# Supplementary note: sequence changes at the helical face of a toxin and their predicted effect on a designed minibinder

One tyrosine on the target's helical face takes contacts from several neighbouring side chains of the starting binder, with acidic residues and leucines around it. The target is a toxin protein, and the binder is an 85-residue minibinder.

Target sequence: MAVYKLSEQAQAKLIDIYEYSLLNFGERQADAYYMSLHETFERLVQSPSIGRQFHEFRRHQHNQHIIFYEPIDEGIKITLIFHHSENIDAKFR

Starting binder: SEKERKELYKLVDQTARIVKVLYKNGLKNNPKFQKYSKEYLTIKEQVEKGEIKEIESLIKSLKKIKKNLAKLLYDNKIKKIKESQ

The predicted pose of the binder on its target:
């Protein structure tokens, strides 16, 4: 059975997203968004091709966040999560 | 500075709100909650007494306490999701 795994950076970002949501929108909204993110992770496990190819990984937008992931033997690894506004100043060279 | 004092008061308020949510979620007797809450209250008392000697150090400590409390709440939510389905 395929699973998703979270990098340390992705897990830290999830905590930051939850804290931000909690303080700005309240517990119910924070819980709802967190659950929707994990539901999306499960969909990506089942259908990894949903995300667009980007170099060695795939990217998928969930509301205001972009999820980066790559295949692994057990399923997928969620490597990074960015707020879409963070990508405006992309510093890739 | 006055900017730092405003940030400190904001952090005290934000941390209090997270503590209240943890309490509401049944974590009153959790050892990490009790530890971080005690550390928070120590800083809150200093601020309320006007005994602010090292404001940058207090801001740094309170940011760490807030993050630790947020993580505790986050971990609790993950555990409940896994237990429910």
């Amino acid at each position: 059975m395929a699973v998703y795994k979270l990098s340390e950076q992705a897990q830290a970002k999830l905590i930051d997203i939850y804290e931000y949501s909690l303080l700005n929108f309240g517990e119910r909204q924070a819980d709802a968004y967190y659950m929707s993110l994990h539901e999306t992770f499960e969909r990506l496990v089942q259908s990894p091709s949903i995300g667009r190819q980007f170099h060695e990984f795939r990217r998928h937008q969930h509301n205001q966040h972009i999820i980066f992931y790559e295949p692994i033997d057990e399923g997928i690894k969620i490597t990074l999560i960015f707020h879409h506004s963070e990508n405006i100043d992309a510093k890739f060279r | 500075s006055e900017k730092e004092r405003k940030e400190l008061y904001k952090l005290v308020d934000q941390t209090a709100r997270i503590v209240k949510v943890l309490y509401k979620n049944g974590l009153k007797n959790n050892p990490k909650f009790q530890k971080y809450s005690k550390e928070y209250l120590t800083i809150k008392e200093q601020v309320e007494k006007g005994e602010i000697k090292e404001i940058e150090s207090l801001i740094k400590s309170l940011k760490k306490i807030k993050k630790n409390l947020a993580k505790l709440l986050y971990d609790n939510k993950i555990k409940k999701i896994k237990e429910s389905q």

That tyrosine is target Tyr18. In the starting model, binder helix 3 covered it with Leu73, Tyr74 and Lys77. Tyr74 also packed on target Leu14, Ile15 and Tyr34, while Lys77 formed salt bridges with target Glu27 and Asp31. Binder helix 1 lay against target Leu23 through Gln14, Arg17 and Ile18, and its Lys24 paired with Glu27. All structures here are modelled, and each outcome is a computed shift in binding, not one observed at the bench.

Each variant below was compared with the incumbent, the best design up to that point.

## Alanine 70 to lysine, leucine 73 to valine

Both residues sit on binder helix 3. Ala70 packed on target Glu19, and Leu73 on target Tyr18. The variant was expected to hurt binding badly, so the starting design remained the incumbent. Lys70 gained salt bridges with target Asp16 and Glu19, and Val73 still touched Tyr18, but Ile18 lost Leu23 and Ile78 lost Tyr34. The new charge pairs probably did not repay the lost nonpolar packing.

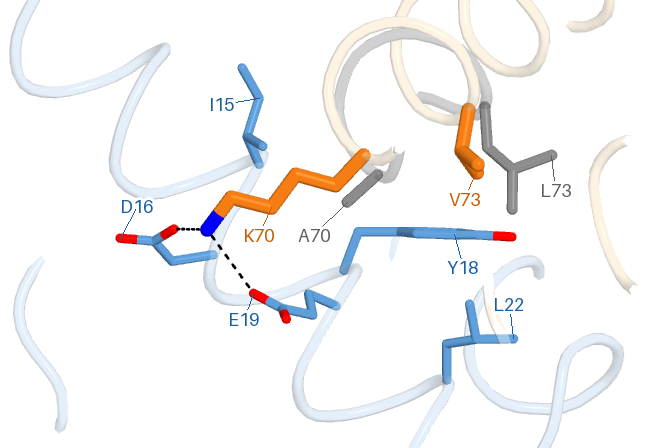
Close-up of alanine 70 to lysine and leucine 73 to valine, old side chains in gray and new ones in orange, with target Ile15, Asp16, Tyr18, Glu19 and Leu22 in blue. In every panel, a dashed line is a polar contact in that particular model; the description keeps to bonds found in a majority of the models.

## Valine 21 to lysine, lysine 24 to glutamate

On helix 1, Val21 packed on target Leu22 and Glu27, and Lys24 formed a salt bridge with Glu27. This pair of changes was expected to give a weaker binder, and the incumbent stayed. Lys21 now paired with Glu27 but no longer covered Leu22, while Glu24 brought a second negative charge close to Glu27. Repulsion there is a likely contributor, though the two changes were not separated.

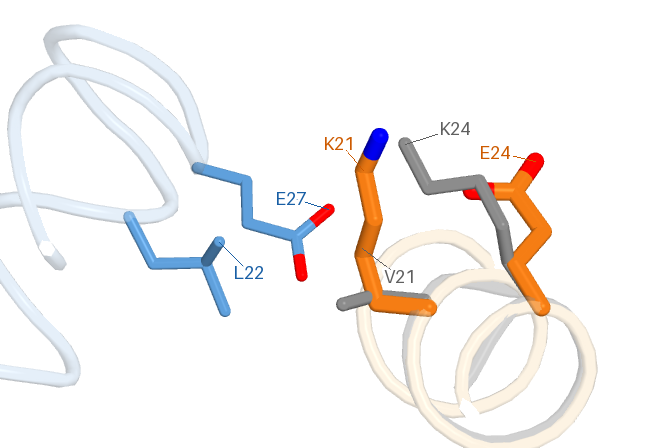
Close-up of valine 21 to lysine and lysine 24 to glutamate, with target Leu22 and Glu27.

## Alanine 70 to arginine, lysine 77 to aspartate

Ala70 lay against target Glu19. Lys77 packed on target Tyr18 and Asp31 and bridged to Glu27 and Asp31. A much weaker binder was expected, and the incumbent was kept. The model gave no trustworthy placement of this variant on the target, so no new contacts can be read. Aspartate at 77 would put a negative charge where the incumbent met two acids, which plausibly counted against it.

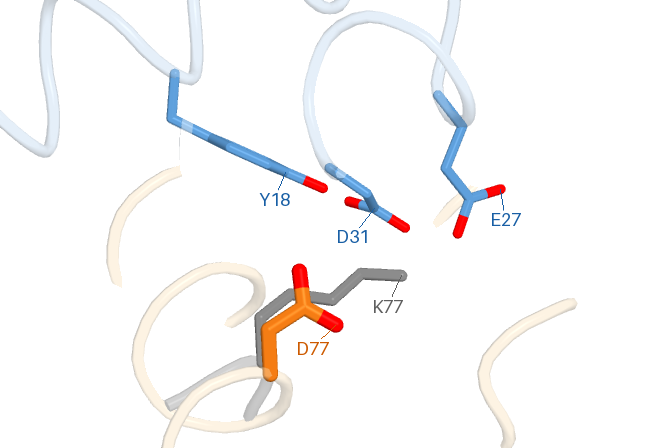
Close-up of lysine 77 to aspartate, the variant laid onto the earlier design's pose, with target Tyr18, Glu27 and Asp31.

## Arginine 17 to methionine, alanine 70 to aspartate, leucine 73 to tryptophan

Arg17, on helix 1, packed on target Leu23 and its side chain hydrogen-bonded to that residue's backbone. Ala70 touched target Glu19, and Leu73 touched target Tyr18. Together the changes were expected to hurt binding severely; the incumbent was unchanged. Again the predicted pose was too uncertain to interpret. Asp70 would face Glu19 with like charge, a possible part of the problem, but the blame cannot be divided.

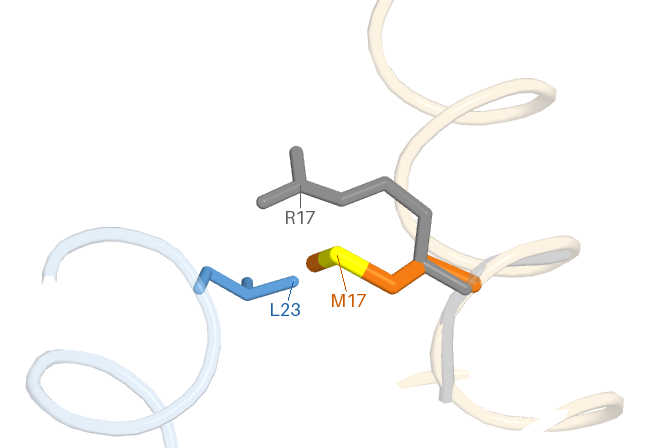
Close-up of arginine 17 to methionine, the variant laid onto the earlier design's pose, with target Leu23.

## Leucine 73 to phenylalanine, isoleucine 78 to tryptophan

Leu73 packed on target Tyr18, and Ile78, further along helix 3, on target Tyr34. The variant was expected to be a far weaker binder and was not carried forward. Phe73 reached target Tyr18, Leu22 and Glu27, and Trp78 reached Tyr18, Asp31, Tyr34 and Met35. Yet the binder shifted, and Lys24 lost its salt bridge with Glu27. The added bulk probably forced that movement, at the expense of contacts elsewhere.

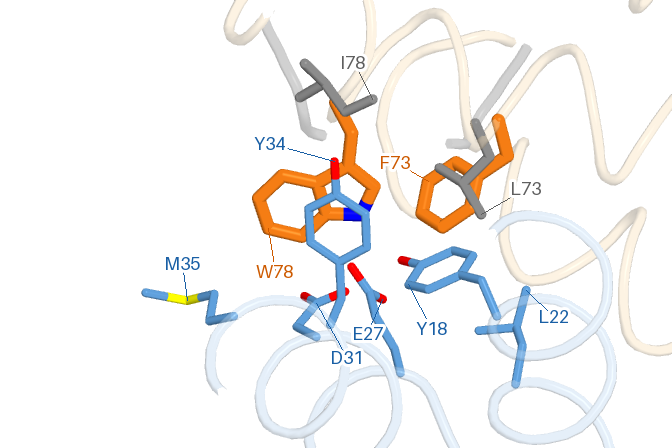
Close-up of isoleucine 78 to tryptophan and leucine 73 to phenylalanine, with target Tyr18, Leu22, Glu27, Asp31, Tyr34 and Met35.

## Glutamine 14 to valine, lysine 77 to arginine, isoleucine 78 to phenylalanine

Gln14 packed on target Leu23, Lys77 bridged to target Glu27 and Asp31, and Ile78 packed on target Tyr34. These changes were expected to hurt greatly, leaving the incumbent in place. Val14 still met Leu23, Arg77 kept both salt bridges and added a hydrogen bond to Tyr18, and Phe78 touched Tyr18 and Tyr34. Only Val21's packing on Leu22 was lost, so the contacts do not explain so large a drop.

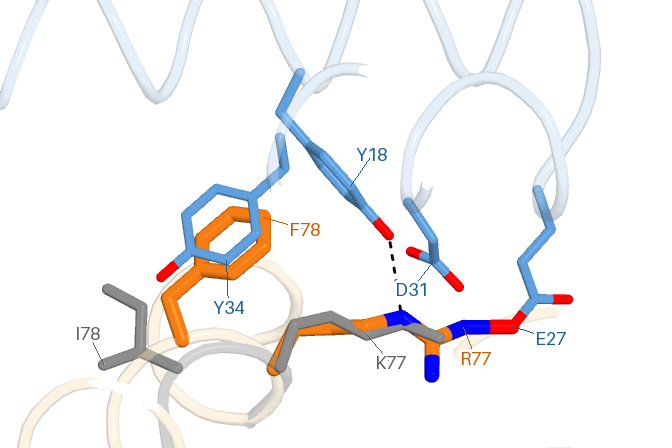
Close-up of lysine 77 to arginine and isoleucine 78 to phenylalanine, with target Tyr18, Glu27, Asp31 and Tyr34.

## Leucine 73 to tryptophan, lysine 77 to glutamate

Leu73 covered target Tyr18 beside Lys77, which paired with target Glu27 and Asp31. The expected effect was a large loss of binding, and the incumbent held. No reliable pose emerged. Glutamate at 77 reverses the charge facing those two acids, a reasonable though unproven cause, since tryptophan arrived with it.

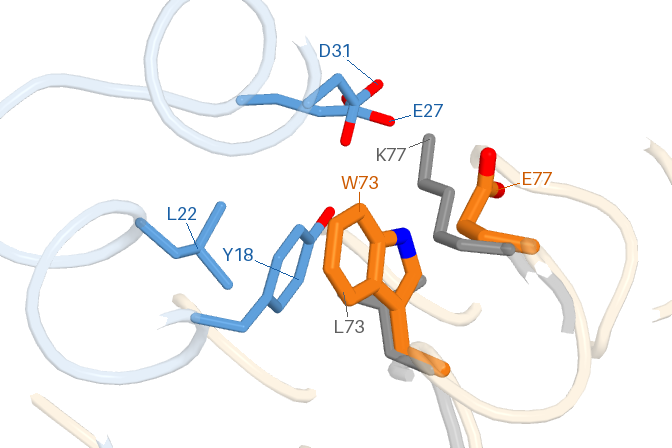
Close-up of lysine 77 to glutamate and leucine 73 to tryptophan, the variant laid onto the earlier design's pose, with target Tyr18, Leu22, Glu27 and Asp31.

## Isoleucine 18 to lysine, lysine 24 to methionine

Ile18 packed on target Leu23, and Lys24 held its salt bridge with target Glu27. A much weaker binder was expected; the incumbent was retained. Lys18 found salt bridges with target Asp16 and Glu19, but Met24 made no lasting contact. The binder moved, and Gln14 lost Leu23, as did Arg17's hydrogen bond. Exchanging a nonpolar residue for a charged one, and a charged one for a nonpolar one, seems to have unsettled this edge.

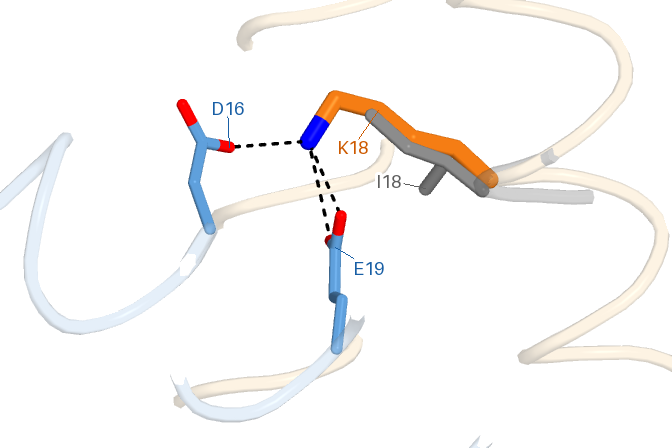
Close-up of isoleucine 18 to lysine, the old binder laid onto the new pose, with target Asp16 and Glu19.

## Lysine 71 to glutamate, lysine 77 to asparagine

Lys71 packed on target Ile15, while Lys77 engaged target Tyr18, Glu27 and Asp31. The variant was expected to hurt binding heavily and was set aside. Its placement could not be trusted. Asparagine carries no charge to pair with Glu27 and Asp31, which may have mattered, but the glutamate at 71 was not tested apart from it.

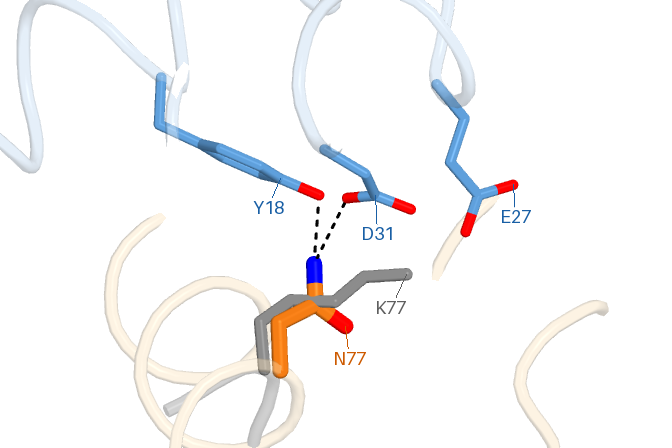
Close-up of lysine 77 to asparagine, with target Tyr18, Glu27 and Asp31.

## Arginine 17 to threonine, lysine 82 to leucine

Arg17 packed on target Leu23 and hydrogen-bonded to its backbone. Lys82, near the end of helix 3, had no stable contact with the target. This variant was expected to be a stronger binder and became the new incumbent. Thr17 kept the packing on Leu23 without the hydrogen bond, Leu82 still touched nothing on the target, and Gln85 gained a hydrogen bond to target His38. The contacts do not show which change helped.

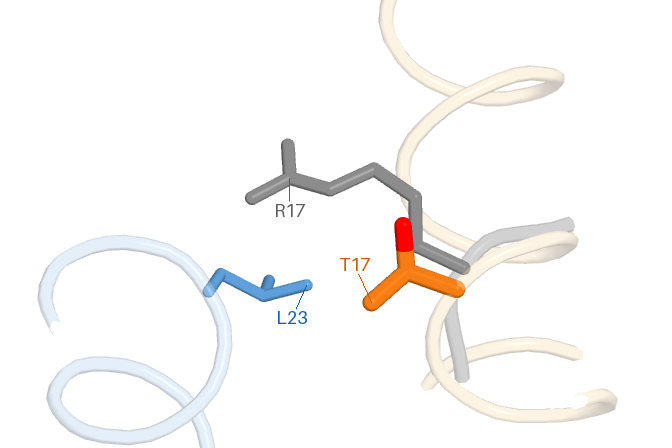
Close-up of arginine 17 to threonine, with target Leu23.

## Lysine 66 to arginine, alanine 70 to histidine, tyrosine 74 to phenylalanine

In the new incumbent, Lys66 bridged to target Glu19, Ala70 packed on the same residue, and Tyr74 covered target Leu14, Ile15, Tyr18 and Tyr34. The combination was expected to hurt badly, and the incumbent stayed. With no dependable pose, the fault cannot be assigned. The bulkier histidine at 70 is one candidate.

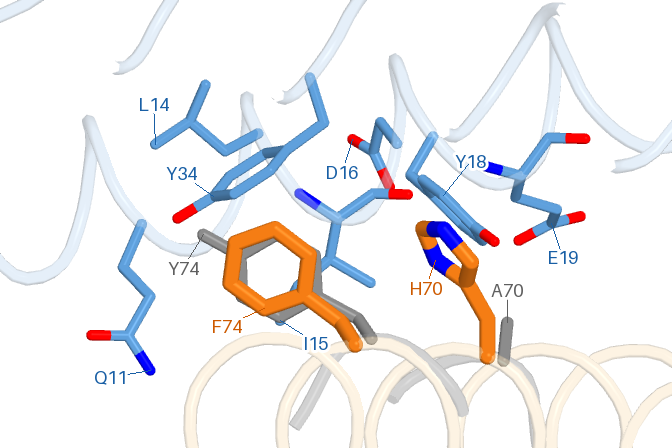
Close-up of tyrosine 74 to phenylalanine and alanine 70 to histidine, the variant laid onto the earlier design's pose, with target Gln11, Leu14, Ile15, Asp16, Tyr18, Glu19 and Tyr34.

## Glutamine 14 to leucine, glutamine 85 to glycine

Gln14 packed on target Leu23, and Gln85, in the loop after helix 3, hydrogen-bonded to target His38. A far weaker binder was expected, so neither change was kept. The binder docked differently: Leu14 now packed on target Tyr18, Asp31, Tyr34 and Met35, and Gly85 had no steady contact. The more nonpolar leucine may have favored this other placement, while glycine has no side chain to replace the lost hydrogen bond.

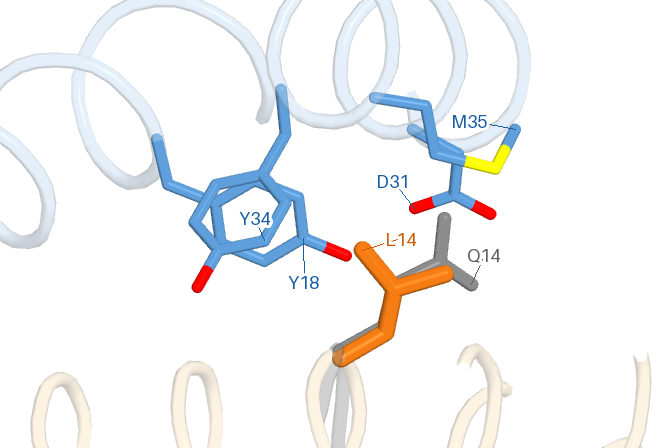
Close-up of glutamine 14 to leucine, the old binder laid onto the new pose, with target Tyr18, Asp31, Tyr34 and Met35.

## Isoleucine 18 to glutamine, lysine 24 to leucine, isoleucine 81 to leucine

Ile18 packed on target Leu23, Lys24 paired with target Glu27, and Ile81 packed on target Tyr34 and Met35. Binding was expected to suffer greatly, and the incumbent was unchanged. Gln18 and Leu81 made only glancing contacts, Leu24 made none that lasted, and Gln85 lost His38. Loss of the charge pair at Glu27 probably contributed.

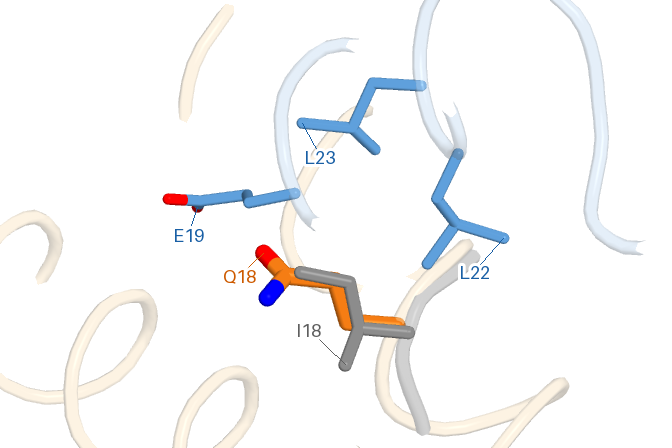
Close-up of isoleucine 18 to glutamine, with target Glu19, Leu22 and Leu23.

## Lysine 66 to valine, lysine 71 to isoleucine

Lys66 bridged to target Glu19, and Lys71 packed on target Ile15. The variant was expected to be a weaker binder, and the incumbent remained. Val66 packed on Leu23 instead, but Ile71 only grazed Ile15, and Thr17 and Gln85 lost their contacts. Giving up the positive charge opposite Glu19 likely cost more than the new nonpolar packing returned.

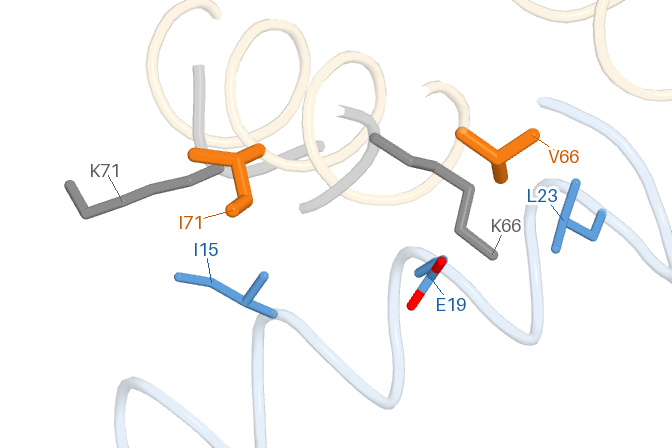
Close-up of lysine 66 to valine and lysine 71 to isoleucine, with target Ile15, Glu19 and Leu23.

## Tyrosine 74 to phenylalanine, aspartate 75 to phenylalanine

Tyr74 packed on target Leu14, Ile15, Tyr18 and Tyr34; its neighbour Asp75 only grazed target Gln11. The pair was expected to leave binding essentially unchanged, and the incumbent was kept. Phe74 preserved every one of those contacts, and Phe75 packed on Gln11 and Ile15. The aromatic ring at 74 thus appears to do the work without its hydroxyl.

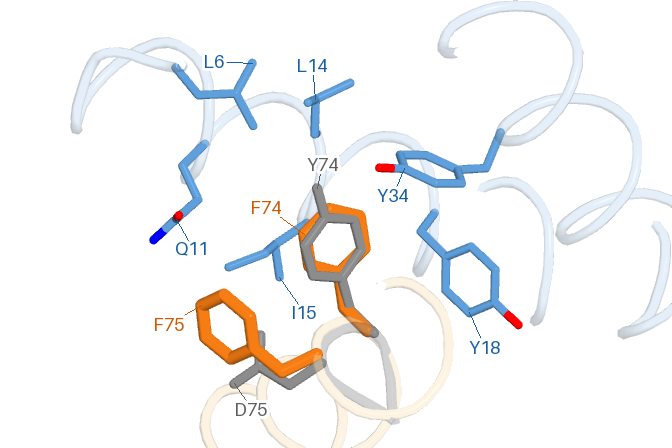
Close-up of tyrosine 74 to phenylalanine and aspartate 75 to phenylalanine, with target Leu6, Gln11, Leu14, Ile15, Tyr18 and Tyr34.

## Lysine 71 to arginine, tyrosine 74 to histidine

Lys71 packed on target Ile15, and Tyr74 on target Leu14, Ile15, Tyr18 and Tyr34. The variant was expected to hurt binding strongly and was dropped. Arg71 still packed on Ile15. His74 gained a hydrogen bond to Tyr34 but lost Tyr18. A smaller, more polar ring probably suits this largely nonpolar patch less well.

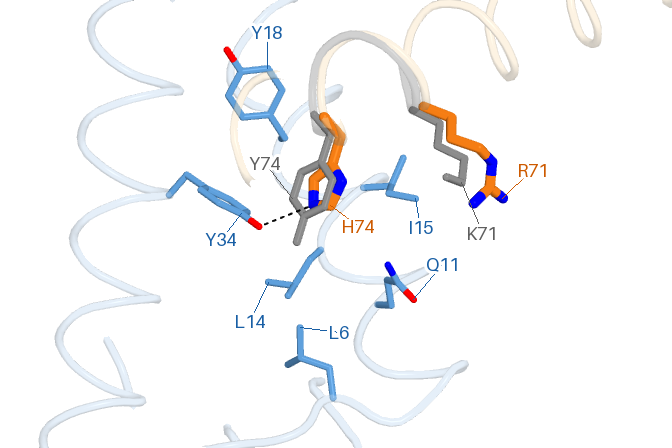
Close-up of tyrosine 74 to histidine and lysine 71 to arginine, with target Leu6, Gln11, Leu14, Ile15, Tyr18 and Tyr34.

## Lysine 67 to arginine, tyrosine 74 to phenylalanine, isoleucine 78 to valine

Lys67 had no stable target contact, Tyr74 covered target Leu14, Ile15, Tyr18 and Tyr34, and Ile78 packed on target Tyr34. Together these changes were expected to help, and the variant became the incumbent. Arg67 formed a salt bridge with target Asp16, packed on Ile15 and hydrogen-bonded through its side chain to the backbone of Ala12. Phe74 and Val78 kept their predecessors' contacts, and Ile81 added His38. Arg67's new charge pair is the likeliest source of the gain, though it was not tested alone.

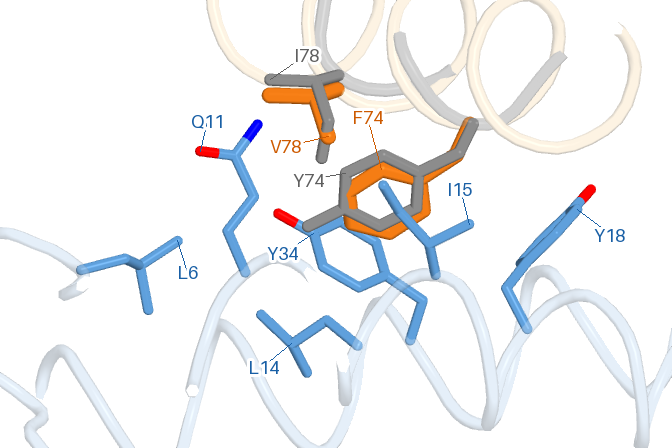
Close-up of tyrosine 74 to phenylalanine and isoleucine 78 to valine, with target Leu6, Gln11, Leu14, Ile15, Tyr18 and Tyr34.

## The final design

The last incumbent was the best design overall, and was expected to be a far stronger binder than the starting one. It carried threonine 17, arginine 67, phenylalanine 74, valine 78 and leucine 82.

Final binder: SEKERKELYKLVDQTATIVKVLYKNGLKNNPKFQKYSKEYLTIKEQVEKGEIKEIESLIKSLKKIKRNLAKLLFDNKVKKILESQ

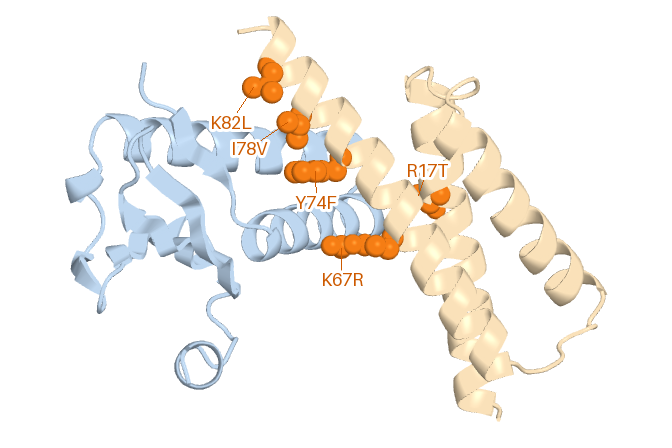
The whole final complex, target in pale blue and binder in pale orange, with the side chains that differ from the start as orange spheres.

## What this target wants from a binder

The predictions favored a flat aromatic residue at binder position 74, over target Leu14, Ile15, Tyr18 and Tyr34. Phenylalanine served there in the final design, whereas histidine appeared only in a much weaker variant. Beside it, the predictions favored keeping Leu73, and a modest branched residue at 78: valine was accepted, while the variants with phenylalanine or tryptophan fell far behind.

Around this patch the target is acidic. Lysine was favored at 24 and 77, facing Glu27 and Asp31, and at 66, facing Glu19; arginine at 67 reached Asp16. Acidic replacements at 24 and 77 came only in losing variants. Positive charge was no cure-all, however: lysine at 18 or 70 gained salt bridges in variants that still lost, and arginine at 77 did not rescue its own.

Along target Leu23, the predictions favored Gln14, Thr17 and Ile18, with Val21 alongside near Glu27. Ala70 was best left small, Lys71 best left alone, and Ile81 and Gln85 best kept near Tyr34 and His38. Most of these lessons rest on changes made together, so they are better read as leanings than as rules for any single position.